# Tuning a minibinder against a reactive intermediate/imine deaminase

A glutamate sits beside a tyrosine at the end of a helix in our target, a reactive intermediate/imine deaminase from Pseudomonadota. The site runs from this pair to a tail rich in lysine and arginine. All structures and binding effects described here are computed, and none is measured.

Target sequence: MTKQAIQTKAAPQAIGTYSQAIKTGDTVYLSGQIPLVPGSGELVAGDMRAQIARVFENLRAVATAAGGGLNDVVKLNVFLTDLGHFPLVNEVMAEYFGQPYPARAAVGVAALPKGAAVEMDAVLVLPKIRPKKKTKSKRKAKRRRR

Starting binder, 86 residues: SEVERALRIILEALREWARRARATGRFYPFNVEDAEALAEEVREALEFDEEVFREVYEEVVEELKRMPVTFVKEFRKILAEAARRQ

Structure prediction before any mutation:
Amino acid sequence: MTKQAIQTKAAPQAIGTYSQAIKTGDTVYLSGQIPLVPGSGELVAGDMRAQIARVFENLRAVATAAGGGLNDVVKLNVFLTDLGHFPLVNEVMAEYFGQPYPARAAVGVAALPKGAAVEMDAVLVLPKIRPKKKTKSKRKAKRRRR
Amino acid sequence: SEVERALRIILEALREWARRARATGRFYPFNVEDAEALAEEVREALEFDEEVFREVYEEVVEELKRMPVTFVKEFRKILAEAARRQ
Repeated sequence: MTKQAIQTKAAPQAIGTYSQAIKTGDTVYLSGQIPLVPGSGELVAGDMRAQIARVFENLRAVATAAGGGLNDVVKLNVFLTDLGHFPLVNEVMAEYFGQPYPARAAVGVAALPKGAAVEMDAVLVLPKIRPKKKTKSKRKAKRRRR
Repeated sequence: SEVERALRIILEALREWARRARATGRFYPFNVEDAEALAEEVREALEFDEEVFREVYEEVVEELKRMPVTFVKEFRKILAEAARRQ
């Protein structure tokens, strides 16, 4: 089993000795994301809700590049410089995740890179790929006319 | 059929949810585009027969269950409203 680096321009570029994610087998380990804007690499403008959403958008972009999505996240780690924002993380998660929610940890930390207020990393387990079971020709042959 | 009626209710509900979501200016919602794509799938399926209705209904229900929780909560209300008009 080998490790495969995942890379996408739809998330902030990795500017150090790390990959945006590493895929090994069906498991994908996502690097921590702070609320940087892809391209510019600057922290997103706005309130804490906007910052949390930016982190989820960045994680989603990497998950998509790995062949999955946020609903494939099995473990989410949340790091906050102020745990008072944890209820807001819950609120924003409902805009990004369906049930069941991932397993989760939330901890308060002294500081995060670039002075960020929030960082999250994640572990995904990708579903097996299944072939499409239907064809358009079969559907067209049974078309109902009015 | 009951499945055809269910699909028409789902189609109406998906379109209404998307209309409301766009009108409110909700934050960047890939889920509006997902809901619109799913609505088009349902619309196309309604041009077929009962076998296709059942197949698509099962697929649509599974997709809806996996959508974000806030979507599911709002969608259930809209779905109930649409069902009362049918």

At the start, binder P68, V69 and T70 lie against the target segment from A94 to Y101, while binder E47, F48 and E59 meet the basic tail. Each variant mutates the parent, the best binder so far, and is compared with it.

## 1. F30D, E47Q and F48Q

Binder E47, in helix 2, forms a salt bridge with target R143, and the loop residue F48 rests against target R139, K140 and K142. F30, also in helix 2, has no lasting contact.

Were the binder to take on F30D, E47Q and F48Q, the predicted result would be a large loss of binding. The variant cannot be placed reliably on the target. Removing a charge and a ring beside the tail may be costly, but the mutations are not separated.

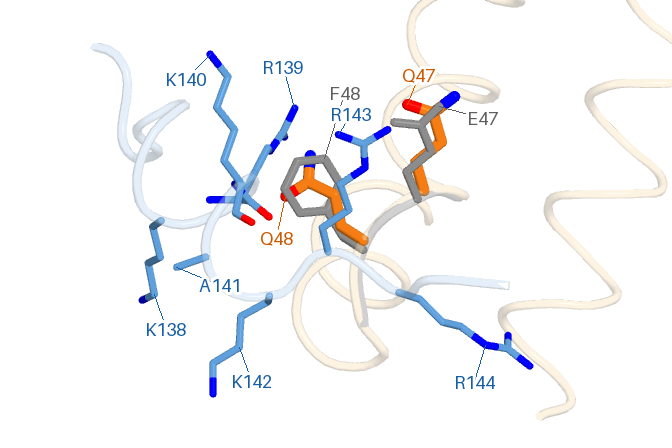
F48Q and E47Q on the parent's pose beside target R139 to R144, with old side chains gray, new ones orange and target residues blue. Here and below, any dashes link polar atoms that lie close in one sampled model; the description keeps to bonds found in a majority of the models.

## 2. F27V

Binder F27, in the loop after helix 1, only grazes target Y96.

Here's what F27V does in the prediction: it keeps affinity about unchanged. Valine makes no regular contact, suggesting that the ring contributes little. The parent stays.

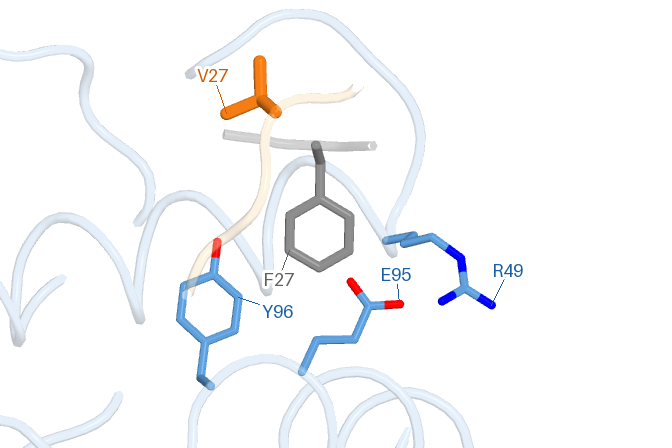
F27V with target R49, E95 and Y96.

## 3. F48Q and P68V

Binder F48 lies along the tail, and P68, in the loop before helix 4, packs against target E95 and Y96.

The predicted affinity of the F48Q and P68V variant sinks far below the parent's, and its placement is uncertain. Glutamine lacks the ring's broad face and valine lacks proline's backbone constraint, so either could be responsible.

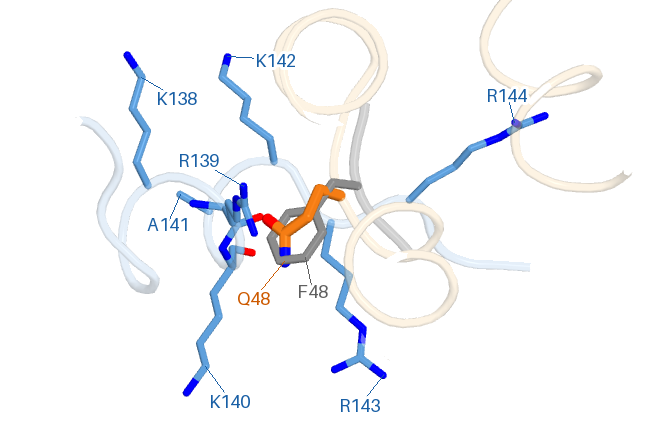
F48Q on the parent's pose beside target K138 to R144.

## 4. E47H

This mutation alone replaces the binder glutamate paired with target R143.

Predicted status of E47H: affinity greatly diminished, with no dependable binding pose. Histidine is mostly neutral and cannot supply the same salt bridge, which suggests that the acid helps hold the tail.

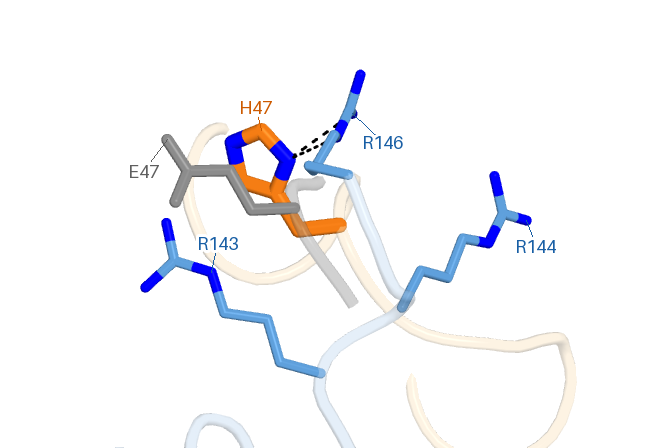
E47H with target R143, R144 and R146.

## 5. F30L, E59Q and P68S

Binder E59, in helix 3, forms salt bridges with target K134 and R139. P68 sits against target E95 and Y96, and F30 has no stable partner.

Modelled binding after F30L, E59Q and P68S is much weaker, and no clear arrangement emerges. Lost charge pairing or a looser loop could each explain this.

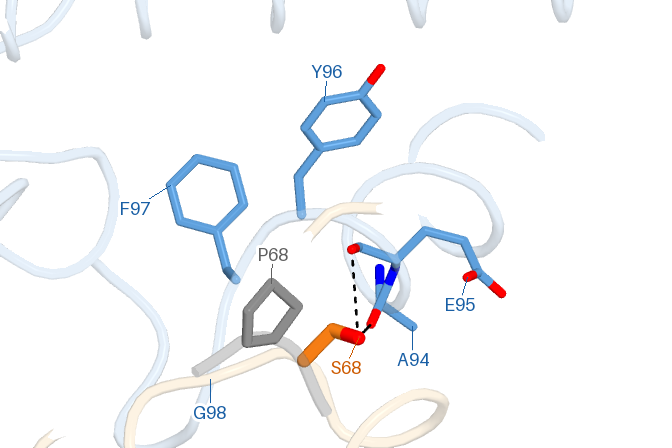
P68S with target A94 to G98.

## 6. K65M

Binder K65, late in helix 3, just brushes target Q99.

K65M seems to diminish predicted affinity, leaving the binder without a trustworthy pose. So faint a contact does not explain the loss, and the starting binder remains the parent.

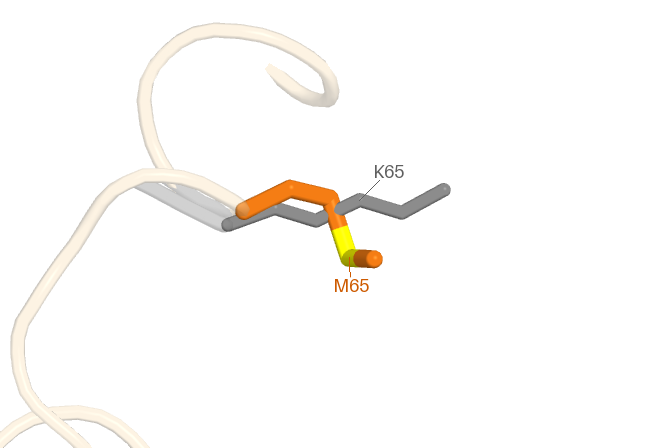
K65M on the parent's pose, with no target residue near enough to draw.

## 7. F48Y and V69T

Binder F48 contacts target R139, K140 and K142. V69, in helix 4, makes backbone hydrogen bonds with target A94 and F97 and packs against A94, G98, Q99 and Y101.

Were the binder to take on F48Y and V69T, we would expect essentially no change in binding. Y48 lies against target R139 and R143. T69 keeps the backbone bonds and hydrogen-bonds to target Y101, but packs only against A94. Gains and losses may cancel, and the parent stays.

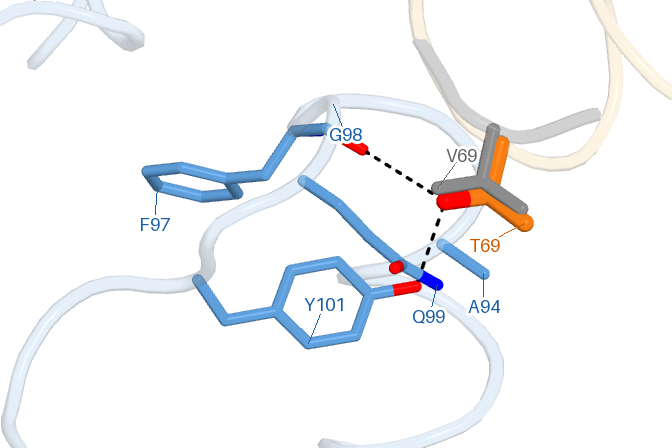
V69T with target A94, F97, G98, Q99 and Y101.

## 8. Y28R, E51K and V69T

Binder Y28, in the first loop, and E51, in helix 3, have no persistent target contacts. V69 sits between target A94 and Y101.

Here's what Y28R, E51K and V69T do together: they raise predicted affinity. R28 packs against target E95 and Y96 and forms a salt bridge with E95, while binder T70 loses its hydrogen bond to that side chain. T69 hydrogen-bonds to target Y101 and the F97 backbone, and K51 finds no partner.

Arginine suits this spot, offering charge to the glutamate and a long side chain to the tyrosine, but its share of the gain is not isolated. All three mutations enter the new parent.

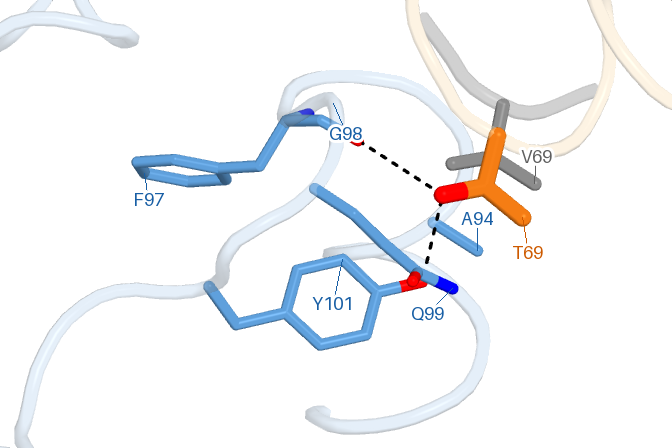
V69T beside target A94, F97 and Y101.

## 9. E47D and E55G

Binder E47 lies against target R143 and pairs with its charge. E55, in helix 3, makes no regular contact in this parent.

This variant's computed affinity falls far below the parent's, and its pose is unresolved. Aspartate keeps the charge but shortens the reach, while glycine tends to destabilize helices. Either could matter.

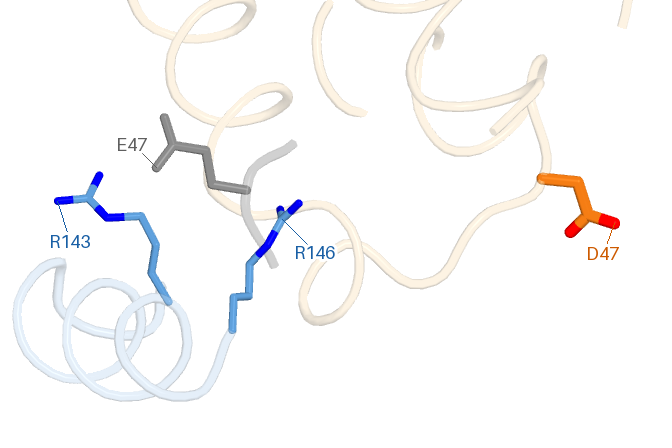
E47D on the parent's pose beside target R143 and R146.

## 10. F48Y

Binder F48 now packs against target R139, K140, K142 and R143.

Predicted status of F48Y: affinity improved over the parent. Y48 rests on target R143 and makes a backbone hydrogen bond to R144, although binder E41 loses a salt bridge with target R139.

A ring with a polar tip plausibly suits these long, charged side chains. Variant 7 carried the same mutation without a gain, so the benefit may depend on context. Y48 is carried forward.

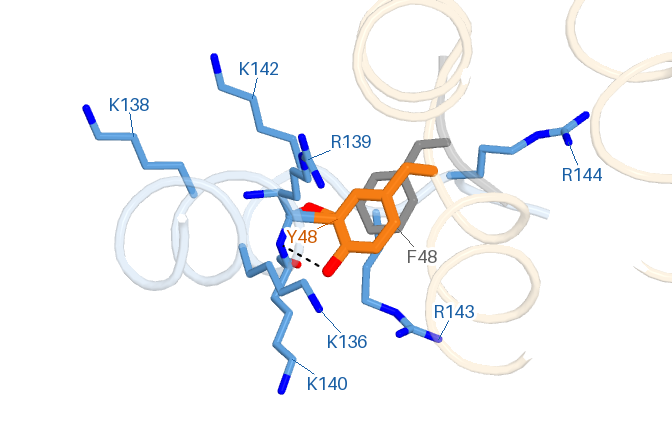
F48Y with the target tail, including R139, R143 and R144.

## 11. K51E

Binder K51 has no lasting target contact, and this mutation restores the original glutamate.

Binding after K51E is predicted to be much weaker. E51 gains a salt bridge with target K142, but binder R28 loses its hold on target E95 and Y96, where binder P29 now packs. The new attraction may shift the binder at the expense of a more useful contact. K51 stays.

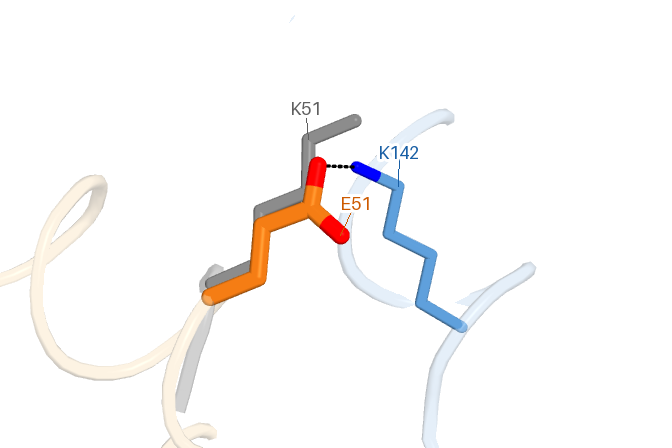
K51E with target K142.

## 12. F30E and V52I

In this parent, binder F30 packs against target R60 and Y96, and V52, in helix 3, touches target R139.

F30E and V52I seem to diminish modelled affinity sharply. E30 forms a salt bridge with target R60 but leaves Y96 and approaches the like charge of E57. I52 loses touch with the target, and binder E59 loses its bridge to R139. Both changes could contribute.

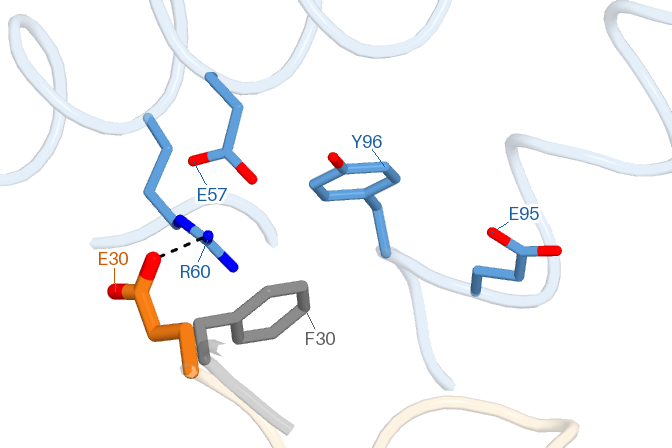
F30E with target E57, R60, E95 and Y96.

## 13. E47D, R66A and P68N

Binder E47 holds target R143 by charge and R144 through the backbone. R66, ending helix 3, packs against and hydrogen-bonds to target N71, while P68 meets target E95 and Y96.

Were the binder to take on E47D, R66A and P68N, the expected result would be a severe loss of binding. No credible pose remains. Separate parts of the interface change at once, so the cause cannot be assigned.

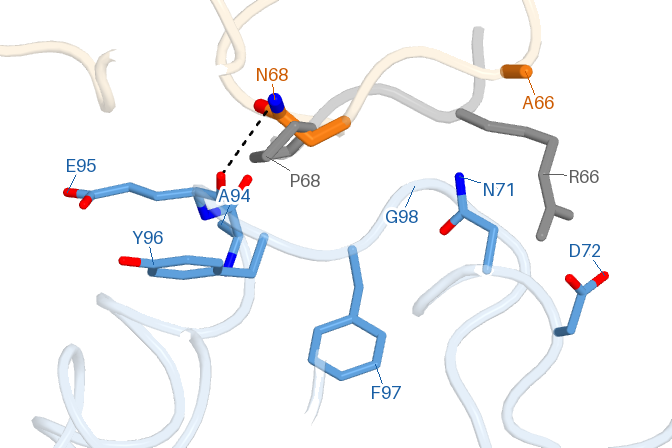
P68N and R66A with target N71, D72 and A94 to G98.

## 14. F30E and Y48F

Binder F30 lies against target R60 and Y96. Y48 packs on target R143 and has a backbone hydrogen bond to R144.

Here's what F30E and Y48F do in the prediction: they lower affinity greatly. E30 sits near target E57 with no compensating salt bridge. F48 contacts target A141 and R143 but lacks the hydrogen bond. Repulsion at position 30 would fit variant 12 too, although undoing F48Y probably also costs something.

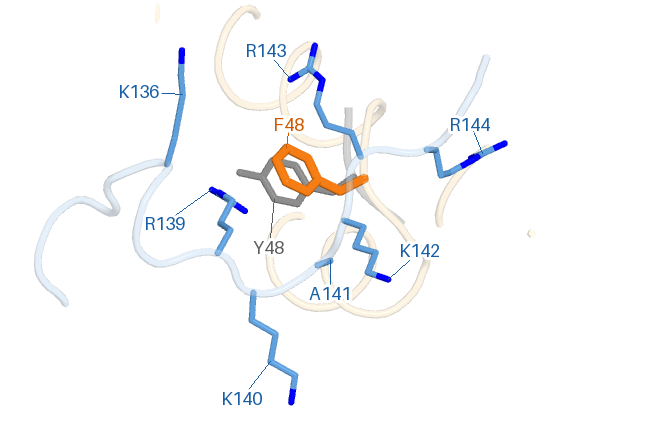
Y48F with target K136 and R139 to R144.

## 15. E41Q

Binder E41, in helix 2, rests against target K136.

The E41Q variant's predicted affinity drops far below the parent's. Q41 has no steady partner, and binder R28 again leaves target E95 and Y96, while binder R26 pairs with E95 instead. The acid may help orient the binder against the basic tail, so that neutralizing it disturbs distant contacts.

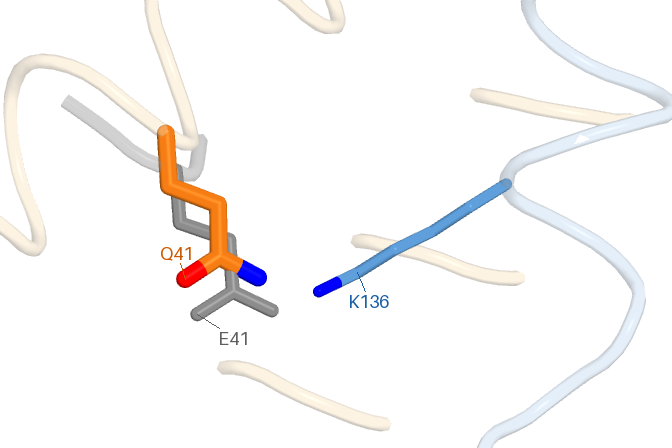
E41Q with target K136.

## 16. A18L and N31V

Neither binder A18, in helix 1, nor N31, in helix 2, touches the target consistently.

Predicted status of A18L and N31V: affinity improved over the parent. L18 stays clear of the target, and V31 only skims target E95. These contacts do not explain the gain, though better packing within the binder is possible. Both mutations are carried forward.

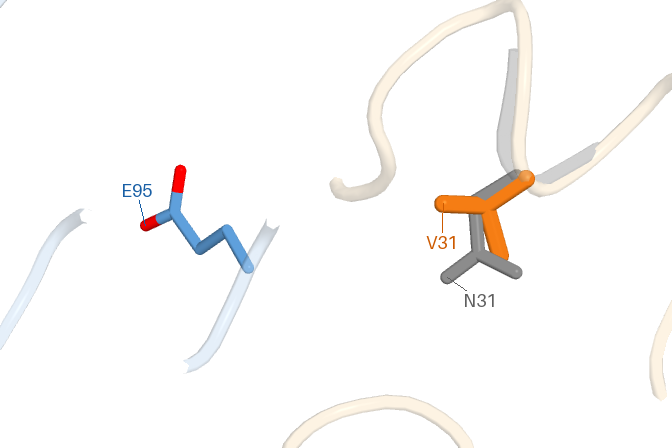
N31V with target E95.

## 17. R28G

Binder R28 packs against target E95 and Y96, forming a salt bridge with the first and a hydrogen bond with the second.

Computed binding after R28G is much weaker. Glycine makes no lasting contact, and binder Y48 also slips off target R139. This single mutation supports arginine as an anchor, although added loop flexibility may contribute. R28 stays.

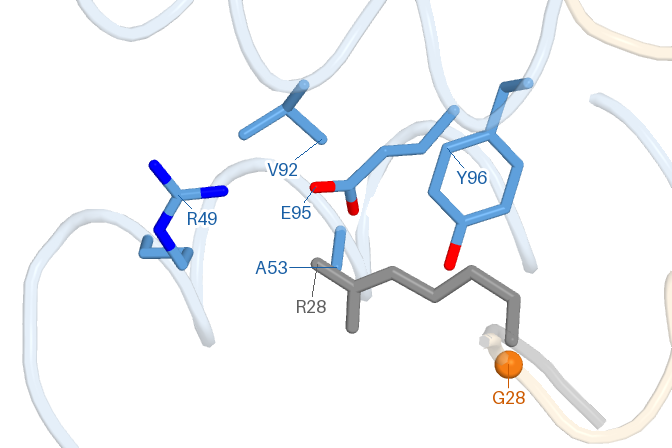
R28G with target R49, A53, V92, E95 and Y96.

## The final binder

The best design is variant 16, which carries A18L, Y28R, N31V, F48Y, E51K and V69T. It is predicted to bind far better than the starting binder, and its interface is modelled with confidence.

Final sequence: SEVERALRIILEALREWLRRARATGRFRPFVVEDAEALAEEVREALEYDEKVFREVYEEVVEELKRMPTTFVKEFRKILAEAARRQ

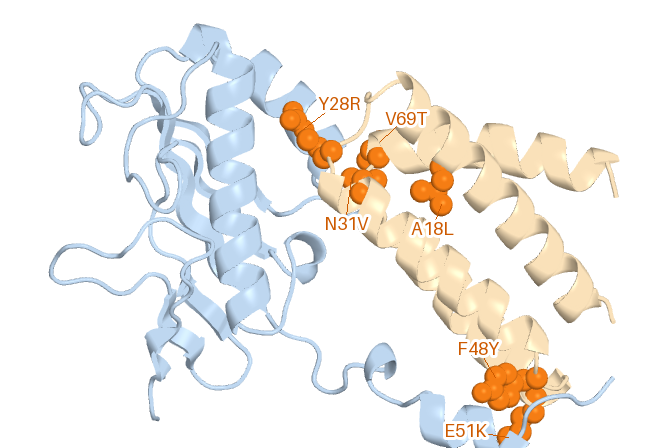
The final complex, with the target pale blue, the binder pale orange and side chains that differ from the start as orange spheres.

## What this target wants

Around target E95 and Y96, the predictions favor arginine at binder position 28, combining charge pairing with packing. Binder F30 and P68 also lie against Y96, and T69 and T70 hydrogen-bond to the target backbone at A94, with T69 reaching F97 and Y101. Keeping these is reasonable, though none was mutated alone.

Along the basic tail, the predictions favor glutamates at binder positions 41 and 47, facing target R139 and R143, and tyrosine at 48. Binder E4, E44, E59 and E63 add further salt bridges. Away from steady contacts, the favored binder has K51, K65 and the pair L18 and V31.

The predictions argue against neutralizing binder E41 or E47, stripping the side chain from R28 and, less certainly, placing an acid at position 30 near target E57. They also disfavor glutamate at 51, where a new salt bridge comes with the loss of contacts elsewhere.